# Mutating a minibinder against 5'-deoxynucleotidase

The target is 5'-deoxynucleotidase: MDEGILEWLHLKNVARAGWVRAGVESPESVAAHSWGMSLLALHLCPQHLDLAKVLSLCLVHDLPEVRVGDLTPHDDCSTKAQDERKAMEELAPQWLSLFDEYEASSTPEAEFVKQLDKLDMGLQAKVYQQEQGIDLDEFISSAKKRISESKLSSFLE

The starting binder is: QFGFDLTADERKALADYFAKLLAFTAELPGADDPRGRRIYRDYIYQQAEAYYRRLRMRRRLRRQQQ

Folding the sequences together gives this model.
Amino acid sequence: MDEGILEWLHLKNVARAGWVRAGVESPESVAAHSWGMSLLALHLCPQHLDLAKVLSLCLVHDLPEVRVGDLTPHDDCSTKAQDERKAMEELAPQWLSLFDEYEASSTPEAEFVKQLDKLDMGLQAKVYQQEQGIDLDEFISSAKKRISESKLSSFLE
Amino acid sequence: QFGFDLTADERKALADYFAKLLAFTAELPGADDPRGRRIYRDYIYQQAEAYYRRLRMRRRLRRQQQ
């Protein structure tokens, strides 16, 4: 049995710490976030981009969090990036180049996926705001500010 | 006491992860109120349990491969 696959699927159990910071109850997993990005990609990917690559980037970009978690060390952001890359190399070396492409924003596909990451966050914040009655305008505004493509940011209005 | 089926190294790893979870939530704004405490407690428990399951699964896999 290939138990490496079972470890990847533990991403479904890693809660997004940012929602906990915001006081959201029962926050989505990192895997649920990646799924949301993939669905948005299917709906919104421009014709000139490689959809298969866009979807692949959505699925794998946060895979290292199964080991590193979604916690931000209080004082060392550069160590987190090194730890994530090492985790990715051990977890799924066949996708390390996709991970590096995403982190560097080195292709138009990676740039688009970076914007989907913010769009998914902003849309999920709208869902939580509606369902739980908590103020998440800071998340929605942050997402709008970090999205350069007006077609994407218009979904947050 | 959960963790009795883990090695000493695995128990230390779990304890260290648990300490990180506590440190993360200690600085959050809701720590002093009942709703915030419930959210943080549930998060800590859920994440620690998931981490424990991952440690146990990896040890089983290595034993089966030997």

All structures and binding outcomes here are computed predictions, not measurements.

## 1. R54Y + R58V + Q64M

On the binder's second helix, R54 forms a salt bridge with target E7, R54 and R58 both lie near target R67, and Q64 grazes target E3. Are these mutations predicted to help or harm binding?

They help greatly, and all are carried forward. Y54 hydrogen-bonds to target E7 and packs against E7, H10 and V66. V58 brushes E7, while M64 has no lasting contact. Relieving repulsion from R67 probably contributes.

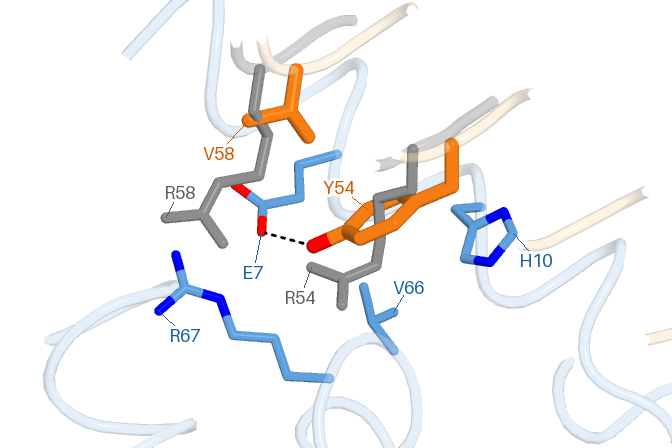
R54Y + R58V near target E7, H10, V66 and R67, with old side chains gray, new ones orange and target residues blue. The close-ups each come from a single predicted structure, whose polar contacts are dashed; a bond that most other predictions lack is treated as absent in the text.

## 2. R35N + L61Y

Binder R35 hydrogen-bonds to target G23's backbone and pairs with E25, while binder L61 rests on target E3 and L6. Is this mutant expected to bind more tightly or more loosely than the best design so far?

Far more loosely. Y61 keeps leucine's partners, but N35, shorter and uncharged, loses its hold, making it the likelier cause.

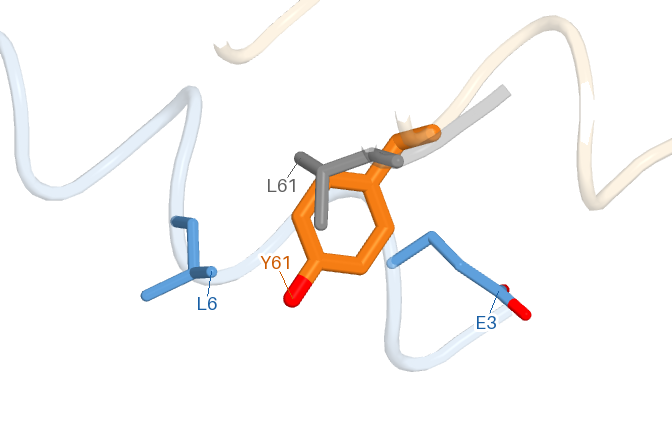
L61Y beside target E3 and L6.

## 3. L28S

L28, in the binder's loop, lies against target V20 and R21. Which way does serine push predicted binding?

Nowhere much, so leucine stays. S28 gives up V20 but touches R21 and hydrogen-bonds to it, perhaps an even trade.

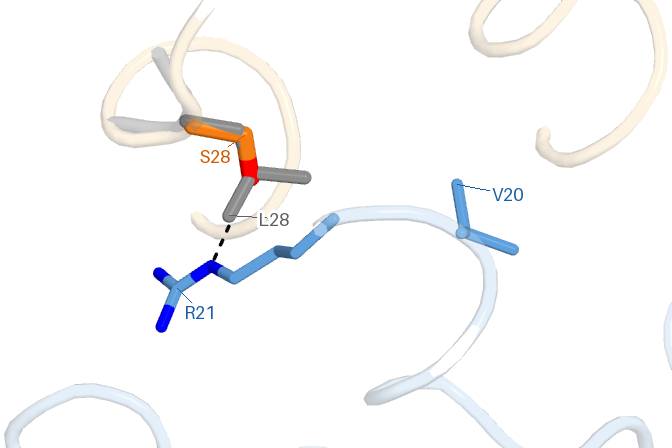
L28S beside target V20 and R21.

## 4. G36R

G36, in the binder's second helix, has no lasting target contact. Does arginine make the modelled binding better?

Yes, it goes up, and R36 joins the best design so far. The long side chain hydrogen-bonds to target R21's backbone, which likely explains the gain. Arginine also generally suits a helix better than glycine.

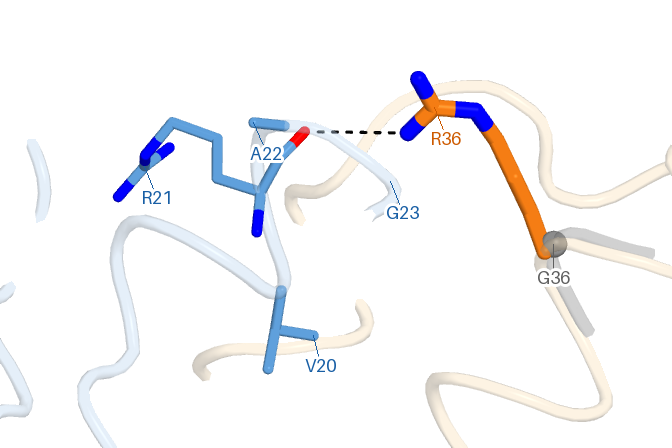
G36R near target V20, R21, A22 and G23.

## 5. F24H + R35Y + Q47N

Binder F24 sits against target A17, V20 and L71. Binder R35 holds target G23 and E25, and binder Q47 hydrogen-bonds to the backbone of target N13 and A15. Does this mutant sacrifice predicted binding strength?

Yes, a great deal. H24 loses V20, Y35 still reaches E25 but without a salt bridge or the G23 bond, and the shorter N47 bonds only to A15. Any of these losses could matter.

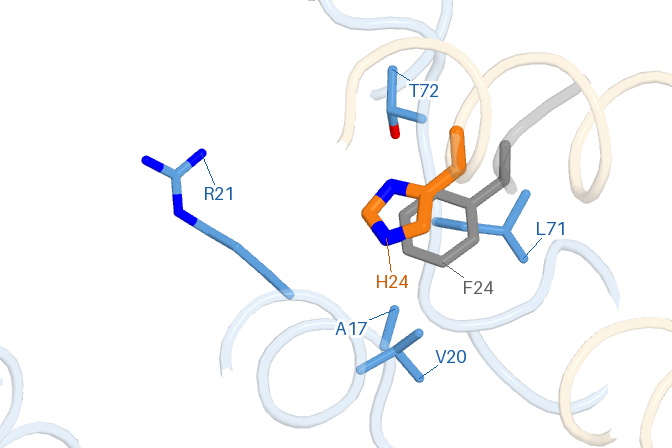
F24H among target A17, V20, R21, L71 and T72.

## 6. L21F + F24L + A50L

L21 and F24, on the binder's first helix, share target L71, while binder A50 skims target H10 and N13. Does this mutant retain less predicted affinity than the best design so far?

Yes, far less. Its placement on the target is too uncertain for contacts to explain why. All the replacements are hydrophobic, so size and shape may be the issue.

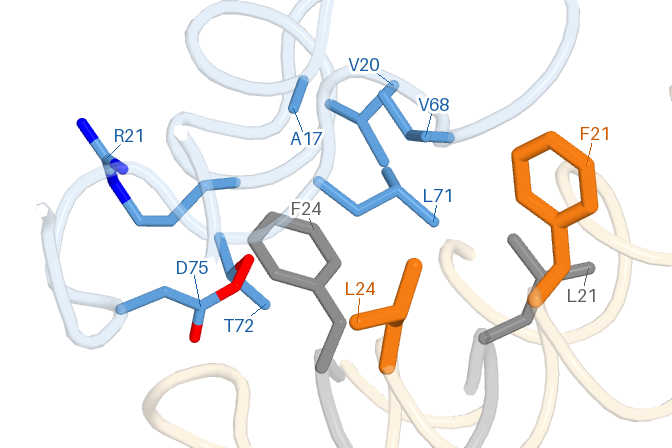
F24L + L21F near target A17, V20, R21, V68, L71, T72 and D75.

## 7. Y17K + L28S

Y17, on the binder's first helix, grazes target G69, and binder L28 contacts target V20 and R21. Should this pair help or harm computed binding?

It helps, and both are carried forward. K17 still only grazes G69, and S28 rests on R21. Binder F24 now touches R21, and binder R36 adds a bond to target A22's backbone. Serine may let its neighbours settle closer, but it made little difference alone before G36R, so credit remains uncertain.

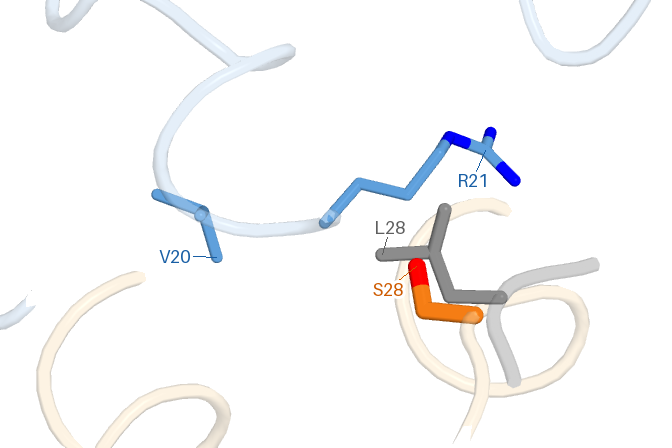
L28S next to target V20 and R21.

## 8. K17Y + E27K + V58R

Binder K17 and E27 lightly touch target G69 and R21 respectively, while binder V58 nestles against target E7. Is predicted binding tighter or looser with these mutations?

Looser. Y17 skims G69, and K27 has no stable partner. R58 forms a salt bridge with E7 but approaches target R67, whose positive charge may offset that attraction. Undoing Y17K could also contribute.

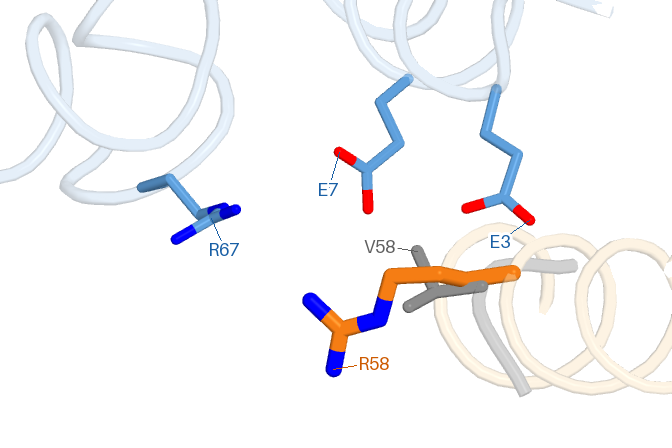
V58R near target E3, E7 and R67.

## 9. E27K + Q65S

Binder E27 brushes target R21, and binder Q65 brushes target E3. In which direction does this pair move computed binding?

It stays about level, and neither mutation is kept. Both new residues remain marginal contacts, probably too peripheral to matter.

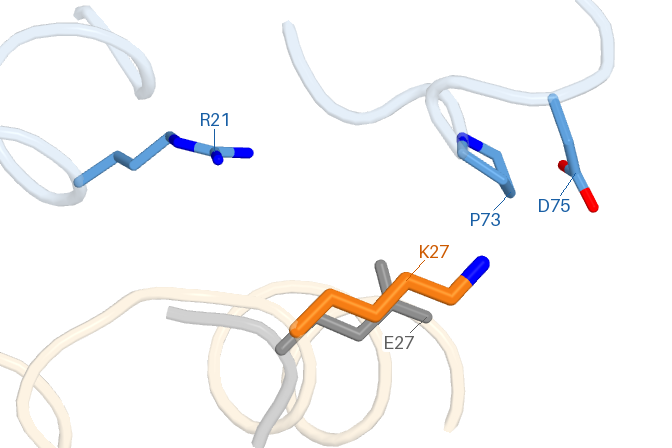
E27K near target R21, P73 and D75.

## 10. V58R

Binder V58 rests on target E7. Does arginine, on its own, improve predicted binding?

No, it binds worse. R58 lies against target E3 instead, and binder Y54 loses target V66. Compact valine seems to fit this spot better than a long, charged side chain.

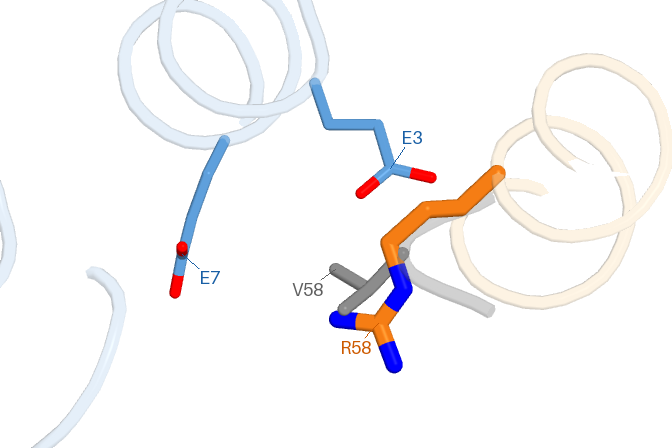
V58R beside target E3 and E7.

## 11. D33S + V58R

D33, in the binder's loop, has no regular target partner, while V58 contacts target E7. Does this pair cost modelled binding strength?

Yes, strength falls. S33 finds no partner either, R58 shifts to target E3, and binder Y54 again loses target V66. V58R probably accounts for the decline.

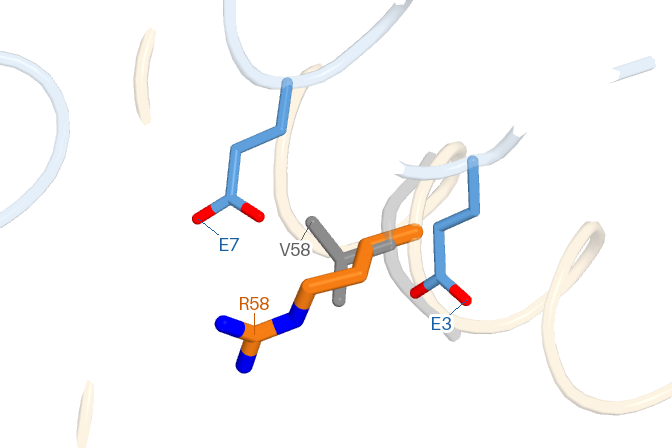
V58R with target E3 and E7.

## 12. L21V + R36G + Y51H

Binder L21 contacts target L71, R36 bonds to the backbone of target R21 and A22, and Y51 grazes target H10. Is this mutant predicted to hold less affinity than the best design so far?

Yes, much less. None of the new residues keeps a stable contact, and binder Q47 loses its backbone bonds. New hydrogen bonds from binder S28 and Q46 apparently cannot compensate. Removing R36 undoes an earlier gain, though the other mutations may share the blame.

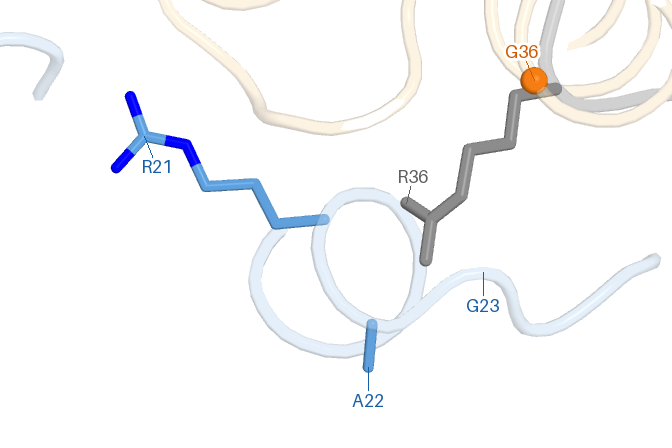
R36G near target R21, A22 and G23.

## 13. E27K

E27, on the binder's first helix, just reaches target R21. Does reversing its charge help or harm predicted binding?

Neither, really, so glutamate stays. K27 settles against target H74, a contact that seems to add little.

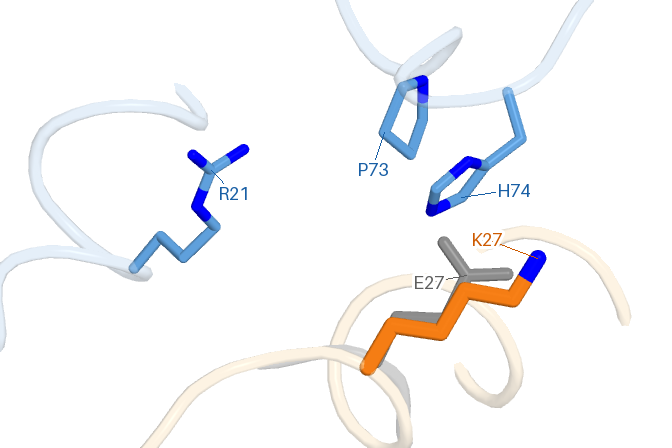
E27K near target R21, P73 and H74.

## 14. K20V + V58K + R62L

Binder K20 skims target L71, V58 rests on target E7, and R62 lies near the like-charged target R67. Should we expect tighter or looser binding?

Looser. V20 on the binder gains packing with L71, and K58 and L62 meet target E3. However, binder S28, Y43 and Y54 lose target R21, A17 and V66 respectively. Lysine at 58 may share arginine's drawback, though it is not tested alone.

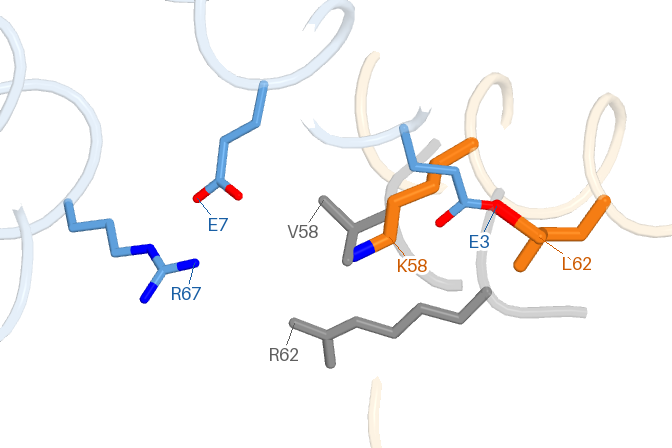
V58K + R62L near target E3, E7 and R67.

## 15. D42R + V58R

D42, in the binder's second helix, makes no persistent target contact, while V58 sits against target E7. Where does this pair push predicted binding?

Downward. R42 only brushes target S26, and R58 finds no stable partner. Losing valine's fit against E7 is again the likely cost.

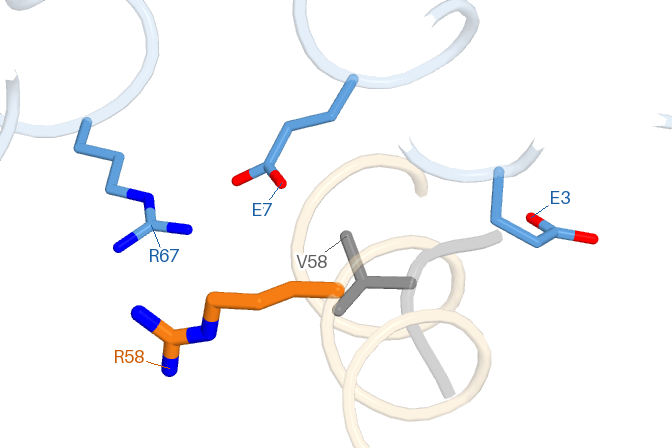
V58R close to target E3, E7 and R67.

## 16. Y51F

Binder Y51 lightly touches target H10. Does removing its hydroxyl make computed binding better?

No, it stays about the same, and tyrosine remains. F51 loses that faint contact and binder Y43 loses target A17, suggesting neither is essential.

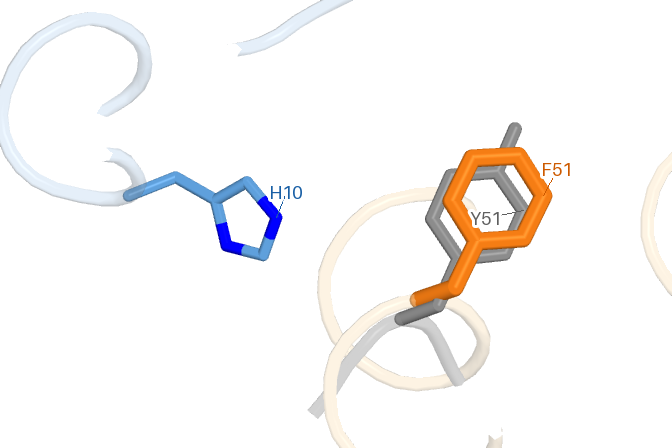
Y51F beside target H10.

## What this target wants

The best design overall is mutant 7, which carries Y17K + L28S + G36R + R54Y + R58V + Q64M and is predicted to bind far better than the start: QFGFDLTADERKALADKFAKLLAFTAESPGADDPRRRRIYRDYIYQQAEAYYRYLRMVRRLRRMQQ

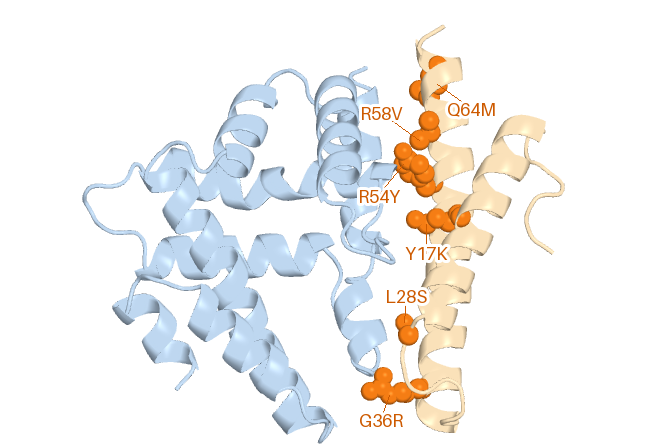
The final complex, with the target pale blue, the binder pale orange and side chains that differ from the start as orange spheres.

The predictions favor hydrophobic and aromatic cover for target A15, A17, V20 and L71, supplied by binder L21, F24, Y40 and Y43. They also favor long hydrogen-bond donors that reach the target's backbone: binder R35 to G23, R36 to R21 and A22, and Q47 to N13 and A15. Binder R38 adds a salt bridge to target E25, where binder I39 also packs.

Around target L6, E7, H10 and V66, the preferred side chains are uncharged: tyrosine at binder position 54, compact valine at 58, and M57 and L61 alongside. Binder K17 and S28 are favored as a pair, while positions 27, 51 and 65 tolerate the replacements tried with little predicted change.

The predictions argue against a long, positive side chain at 58, even with target glutamates nearby. They also discourage shortening the backbone-binding residues or reshaping L21 and F24, although much of that evidence comes from combined mutations.